Researcher: The target is small ribosomal subunit protein bS6 from Spirochaetaceae: MPMVICPQGGTMTRRYEAVCVLRPEEDAFTKGKEQVRSELTELGATFVKEHDMGLRTFAYPIKKLNQGHYFIFEVDMEPEKAHQTETALKHKEDLLRFLMVRQEA

The starting nanobody, numbered sequentially along its chain, is: EVQLVESGGGVVQPGGSLRLSCAASGSGSFVIKAYWYRQAAGIERELIATIRVFGTAGYVDSVKGRFTISRDNSENTMYLQMNSLRAEDTGLYYCAAEILQDLQAVIYWGQGTLVTVSS

Predicted complex (target, then binder):
């Protein structure tokens, strides 16, 4: 059986869109947004773009809220670290939903 | 609840242009990523273009330089500008999109719009 030699490089980064649905109240939105930024930074994200998508009304109330504030960070980071971000953020009170959407390959 | 509606198809001569639109409806819908597919008679549906929230676009080789995908996030609408059309571009054109609504992300499909390139 011939040996399979894989060229070795460092861990590859991938482009992610970190989609955040945050509480609509201004203070909670700001605090939640900065918590997400801090976690991404600690896990080695390189920030590419930010996009404030504004308040959006839900079709029906979620956690007694009629709206969420949508915000997106575009980052480059290692896939393992991207998954750790989702876990680290899953219990934050000001963050209603968090998705790490990988760029399609 | 969420619907993708394509429009802009029609009959055009070779070398002509068309602009397709794909509008996402539904209260609170947000398009994360959008796609244009096409299907010619007797052939499987093929992906031809993609666009992300921040406007990064991808194309298959057969349409590069002729087709341009774009989006208007304020209107939740995606576009496909088709230039230098050829007979082999004839087919049904579908949009698809990964849409976040009410904290759930799901892929939706349009019903298609027909493009016919003939003299």
């Amino acid at each position: 059986m011939p040996m399979v030699i894989c060229p070795q490089g460092g861990t590859m980064t991938r482009r992610y869109e970190a989609v955040c649905v945050l509480r609509p109240e201004e203070d909670a939105f700001t605090k939640g947004k900065e918590q997400v930024r801090s976690e991404l930074t600690e896990l080695g994200a390189t920030f590419v773009k930010e996009h404030d998508m504004g308040l959006r009304t839900f079709a029906y109330p979620i956690k007694k809220l009629n709206q969420g504030h949508y915000f997106i960070f575009e980052v480059d980071m290692e896939p393992e670290k991207a998954h750790q971000t989702e876990t680290a953020l899953k219990h934050k009170e000001d963050l209603l939903r968090f998705l790490m959407v990988r760029q399609e390959a | 609840e969420v619907q993708l509606v394509e429009s802009g198809g029609g009959v055009v001569q070779p070398g002509g242009s068309l602009r397709l639109s794909c509008a996402a409806s539904g209260s609170g819908s947000f398009v994360i990523k959008a796609y244009w597919y096409r299907q010619a008679a007797g052939i499987e549906r093929e992906l031809i273009a993609t666009i992300r929230v921040f406007g990064t676009a991808g194309y298959v080789d057969s349409v590069k330089g002729r087709f341009t995908i774009s989006r208007d996030n304020s209107e939740n609408t995606m576009y496909l500008q088709m230039n230098s059309l050829r007979a082999e571009d004839t087919g049904l054109y579908y949009c698809a999109a990964e849409i976040l609504q009410d904290l759930q992300a799901v892929i939706y499909w349009g019903q298609g719009t027909l493009v016919t390139v003939s003299s």

Modeller: All structures and binding effects here are computed, not measured.

Researcher: Is binding enhanced by V to I at position 53 together with D to N at position 102?

Modeller: Yes, predicted binding is enhanced, and this becomes the running best. In CDR2, I53 keeps the contact with target I72 and adds E17. In CDR3, D102 lies against target A59 and I62 and hydrogen bonds to the A59 backbone. N102 keeps all that, adds contacts with target F58 and Y60, and bonds to the Y60 backbone too. Binder Q101 also meets target A59. An amide can donate hydrogen bonds where a carboxylate cannot, which may suit this loop, but the two substitutions share the credit.

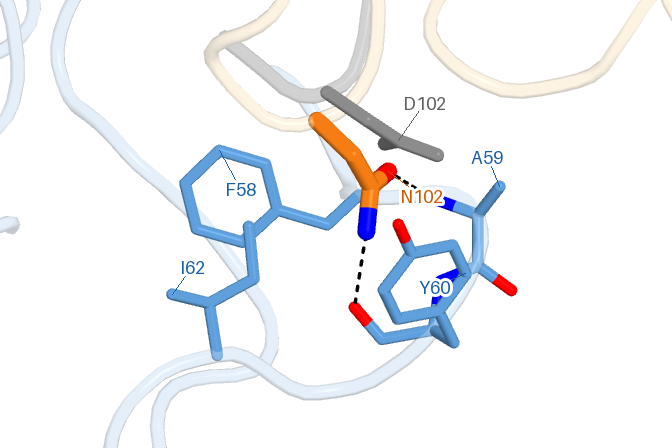
D (gray) to N (orange) at position 102, with target F58, A59, Y60 and I62 in blue. These views use one predicted model apiece and draw its polar contacts as dashes; the text goes by what most predictions agree on, which may be fewer bonds.

Researcher: Does N to Y at position 102 make a better or a worse binder?

Modeller: A far worse one, by prediction. The nanobody no longer has a reliable placement on the target. The large ring probably cannot reproduce the asparagine's fit and backbone bonds at target A59 and Y60.

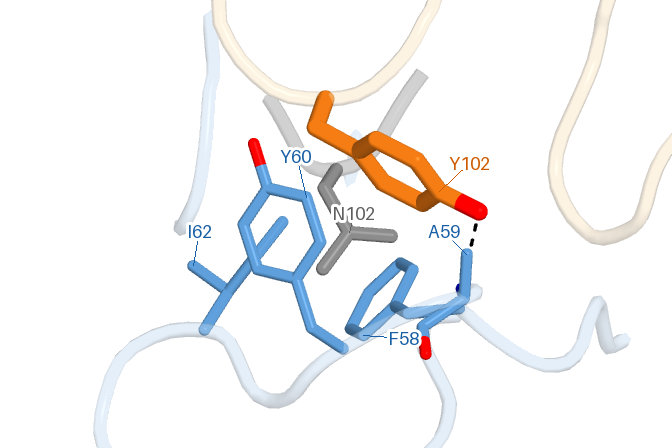
N to Y at position 102, beside target F58, A59, Y60 and I62.

Researcher: Does S to N at position 27, with N to E at position 102, compromise binding relative to the running best?

Modeller: Yes, predicted binding is severely compromised, and the binding geometry becomes uncertain. Binder S27 only grazes target A59, whereas N102 is closely engaged with that loop. The longer, charged glutamate is the likelier cause, though this step does not isolate it.

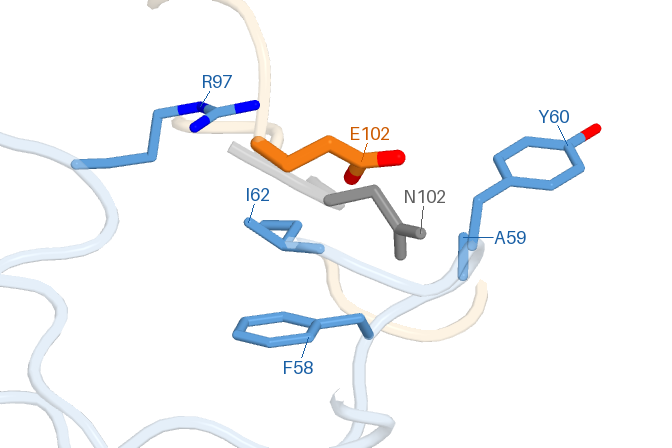
N to E at position 102, with target F58, A59, Y60, I62 and R97.

Researcher: Should I expect N to P at position 102 to boost binding?

Modeller: No, expect a decline. Proline still rests against target F58, Y60 and I62, but it has no hydrogen bond donor, and the bonds to the target backbone disappear. Its neighbours shift too: binder L100 loses target L99, binder Q101 loses target A59, and binder L103 trades target V21 for Y60.

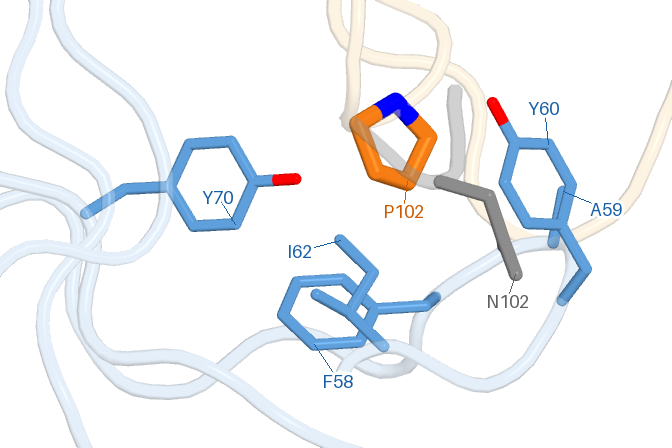
N to P at position 102, near target F58, A59, Y60, I62 and Y70.

Researcher: Is binding enhanced by F to Y at position 30?

Modeller: No, predicted binding is diminished. F30, in CDR1, sits among target M53, R56, Y70 and I72, while the tyrosine variant has no dependable placement. The added hydroxyl may be costly to bury in this largely nonpolar patch.

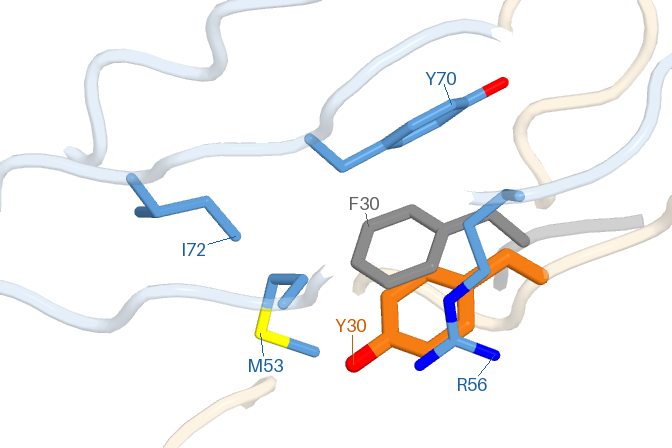
F to Y at position 30, among target M53, R56, Y70 and I72.

Researcher: Does F to Y at position 54 give a better or a worse binder?

Modeller: Neither; predicted binding stays comparable, and F54 is retained. In CDR2, F54 touches target E17, H51, I72 and E74, whereas Y54 touches H51 and M53. Binder F30, I53 and L100 also lose target I72, E17 and Y70, respectively. The contacts do not explain why this costs so little.

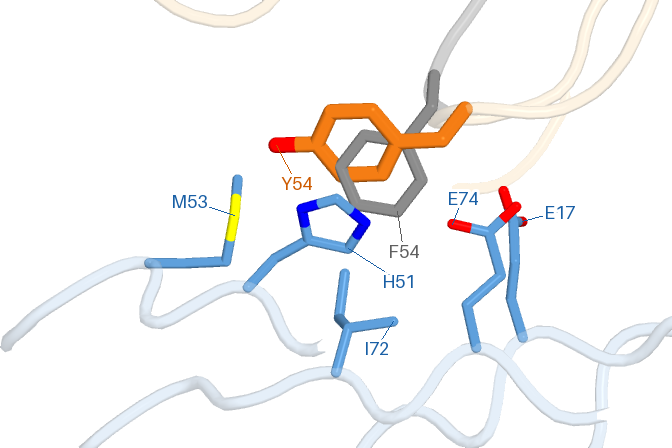
F to Y at position 54, with target E17, H51, M53, I72 and E74.

Researcher: Does N to I at position 102 compromise binding?

Modeller: Yes, heavily in the prediction, which finds no convincing arrangement for the complex. Isoleucine is near asparagine in size but branches close to the backbone and has no amide. Filling the space beside target A59 and Y60 is apparently not enough.

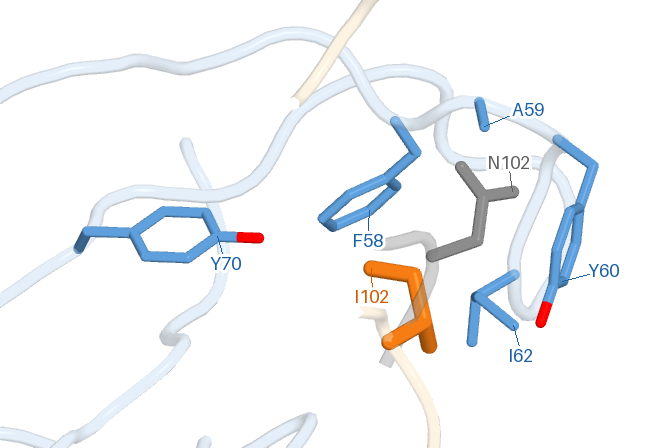
N to I at position 102, beside target F58, A59, Y60, I62 and Y70.

Researcher: Should I expect a boost from S to N at position 27 plus L to M at position 100?

Modeller: No, expect no change, and neither is carried forward. Binder N27, like the serine, only brushes target A59. In CDR3, M100 keeps the leucine's contacts with target Y70 and L99 and extends to V21 and R97, but that longer reach brings no evident benefit.

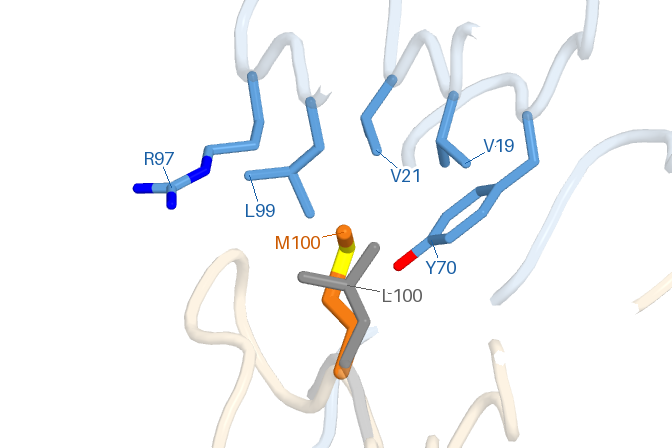
L to M at position 100, with target V19, V21, Y70, R97 and L99.

Researcher: Is binding enhanced by S to N at position 27 combined with L to D at position 103?

Modeller: No, predicted binding is greatly diminished, with no trustworthy placement. Binder L103 nestles among target V21, F58, I62, L96 and R97, a mostly hydrophobic pocket where a carboxylate should be uncomfortable. Since N27 is tolerated in the previous step, suspicion falls on the aspartate.

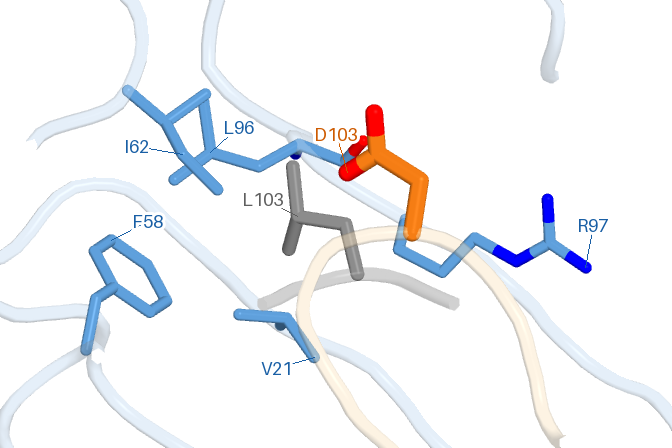
L to D at position 103, laid onto the earlier design's pose, with target V21, F58, I62, L96 and R97.

Researcher: Is the binder better or worse with R to N at position 52 and N to G at position 102?

Modeller: Far worse, as modelled, and its position on the target is unresolved. In the running best, R52 touches target E17 and Q103 and bonds to the E104 backbone, which a shorter asparagine may not reach. Glycine removes the side chain that bonds to target A59 and Y60. Either substitution could contribute.

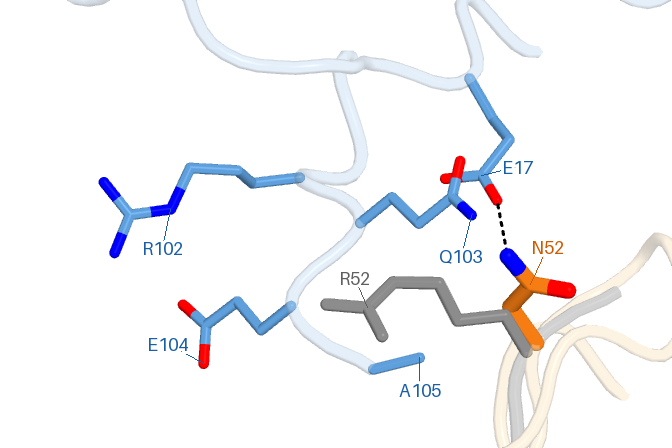
R to N at position 52, near target E17, R102, Q103, E104 and A105.

Researcher: Does L to A at position 103 compromise binding relative to the running best?

Modeller: Yes, it is predicted to. Alanine retains target R97 but falls short of V21, F58, I62 and L96, and binder L100 loses target Y70. An underfilled pocket is the likely reason.

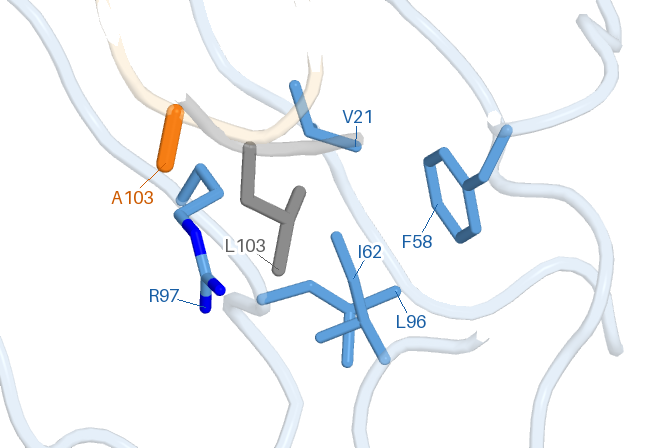
L to A at position 103, among target V21, F58, I62, L96 and R97.

Researcher: Should I expect T to S at position 56 to boost binding?

Modeller: No, expect no change, so the threonine stays. Binder T56, in CDR2, only skims target Q103, and serine makes no consistent contact. The lost methyl group seems to matter little at this edge.

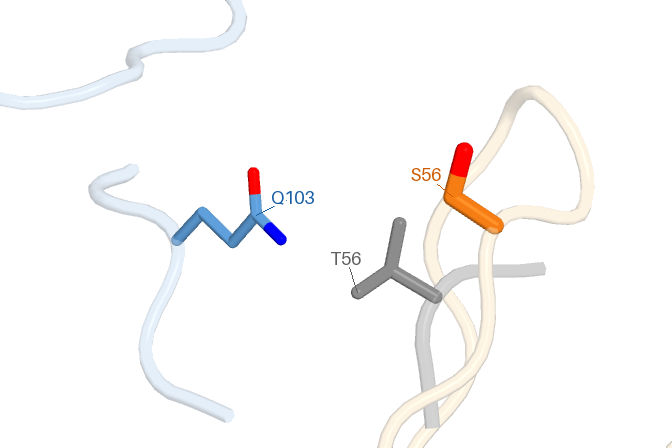
T to S at position 56, with target Q103.

Researcher: Is binding enhanced by L to D at position 103 alone?

Modeller: No, predicted binding is sharply diminished, again without a credible placement. The aspartate is therefore enough to do the damage without binder N27. It fares worse than alanine, which suggests that burying a charge near target V21, F58, I62 and L96 adds to the cost of losing the leucine.

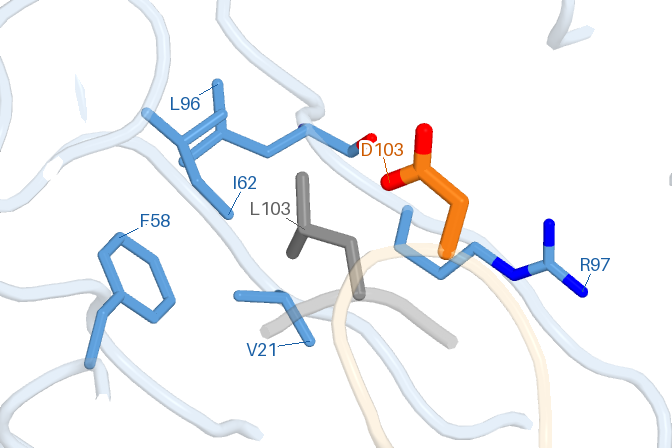
L to D at position 103, overlaid on the earlier design's pose, beside target V21, F58, I62, L96 and R97.

Researcher: Do S to V at position 29 and L to A at position 103 make a better or a worse binder?

Modeller: A worse one, by prediction. Binder residue 29 hardly meets target R56 as either serine or valine, while A103 again keeps only target R97. Binder F54 gains target K49, but the result resembles the alanine alone, pointing to the same vacated pocket.

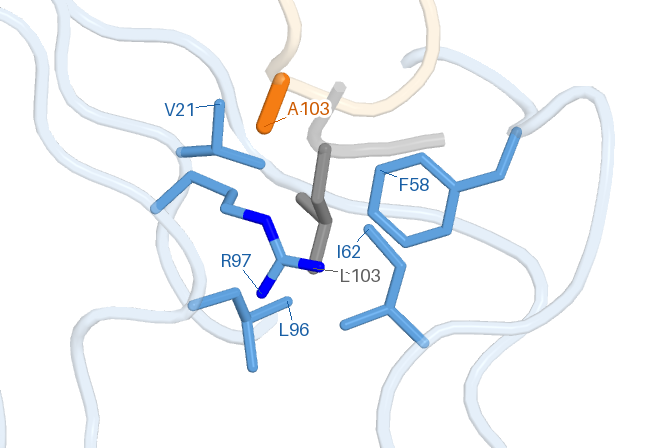
L to A at position 103, with target V21, F58, I62, L96 and R97.

Researcher: Does I to L at position 32, with F to L at position 54, compromise binding?

Modeller: No, it is a large predicted improvement and becomes the running best. In CDR1, residue 32 moves from target V101 to V19 and L99. Binder L54 keeps the ring's contacts with target E17, H51, I72 and E74, and its backbone now hydrogen bonds to E17. Binder F30 loses target I72, and binder L100 loses target Y70. The leucines may seat the loops better against the target's strands, though neither is assessed alone.

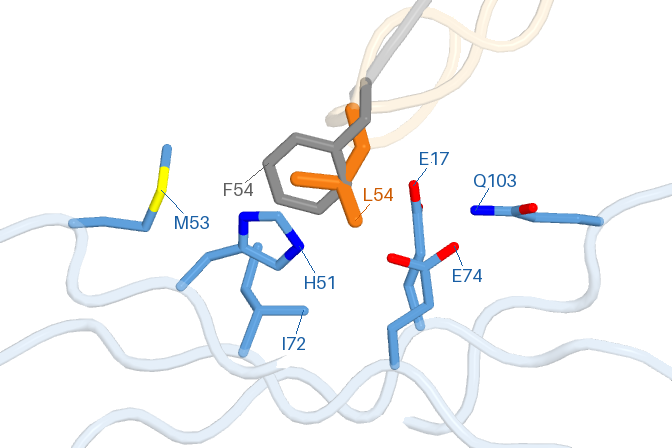
F to L at position 54, near target E17, H51, M53, I72, E74 and Q103.

Researcher: Should I expect R to G at position 52 to boost binding?

Modeller: Yes, a boost is predicted, and the glycine is carried forward. Here R52 lies against target Q103 and bonds to the R102 backbone, whereas G52 only grazes target E17 and Q103. Binder K33 takes over the bond to target R102, although binder L32 loses target L99. Removing a long side chain may relieve crowding while another residue supplies the bond.

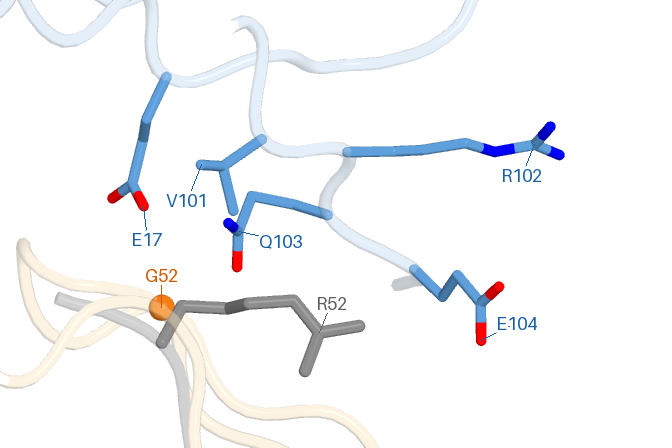
R to G at position 52, with target E17, V101, R102, Q103 and E104.

Researcher: Is binding enhanced by F to L at position 30?

Modeller: Yes, modelled binding is enhanced, giving a new running best. Leucine touches the same target residues as the ring: M53, R56 and Y70. Elsewhere, the binder's S29 backbone bonds to target R56, binder T56 bonds to target E74, and binder I53 exchanges target I72 for M53. A smaller nonpolar side chain may let the loops settle closer, consistent with tyrosine's poorer showing here.

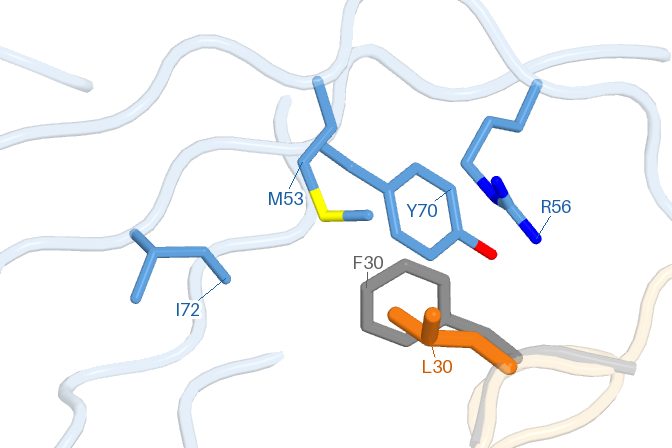
F to L at position 30, among target M53, R56, Y70 and I72.

Researcher: Is the binder better or worse with I to N at position 53 and L to W at position 54?

Modeller: Far worse in the prediction, so neither is kept. Both backbone bonds to target E17 survive, and binder N53 adds a side-chain bond to it, resting on target I72 in place of E17 and M53. Binder W54 keeps target H51 but loses the leucine's packing against E17, K49, I72 and E74. Binder L30 loses target R56, while binder L32 gains target V101. Lost packing plausibly outweighs the new bond, but the substitutions cannot be separated.

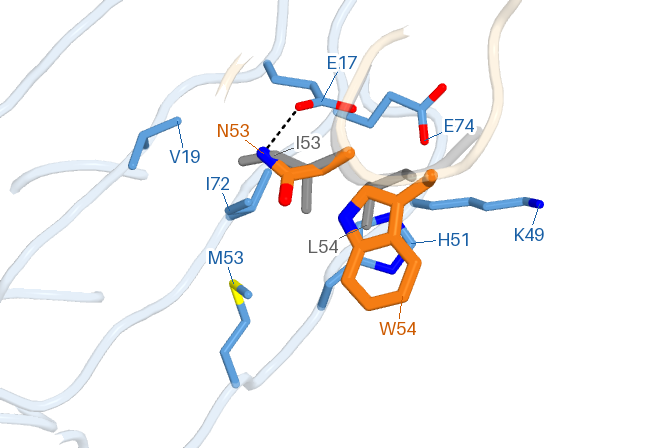
I to N at position 53 and L to W at position 54, with target E17, K49, H51, M53, I72 and E74.

Researcher: Which design is best overall?

Modeller: The one carrying L30, L32, G52, I53, L54 and N102, which has a confidently modelled interface and is predicted to bind far better than the start: EVQLVESGGGVVQPGGSLRLSCAASGSGSLVLKAYWYRQAAGIERELIATIGILGTAGYVDSVKGRFTISRDNSENTMYLQMNSLRAEDTGLYYCAAEILQNLQAVIYWGQGTLVTVSS

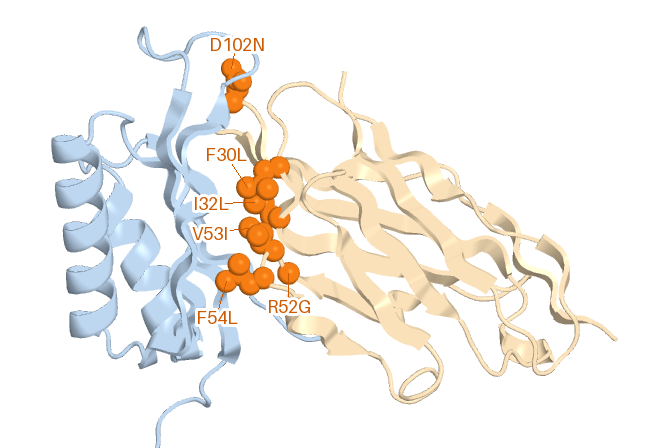
The whole final complex, with the target pale blue, the binder pale orange and side chains that differ from the start as orange spheres.

Researcher: What does this target want from a binder?

Modeller: In CDR3, the predictions favor asparagine at 102, bonding to the backbone of target A59 and Y60, and leucine at 103, filling the pocket of target V21, F58, I62, L96 and R97.

In CDR1 and CDR2, they favor medium-sized aliphatic side chains: L30 against target M53, R56 and Y70, L32 against target V19, and I53 and L54 on the strands, their backbones bonded to target E17. Support for positions 32, 53 and 54 comes from paired substitutions. Glycine is preferred to arginine at 52, with binder K33 holding the target R102 backbone.

They disfavor tyrosine, isoleucine or proline at 102, alanine or aspartate at 103, and tyrosine at 30. Glutamate or glycine at 102, and N53 with W54, also look best avoided, although each appears only in combination.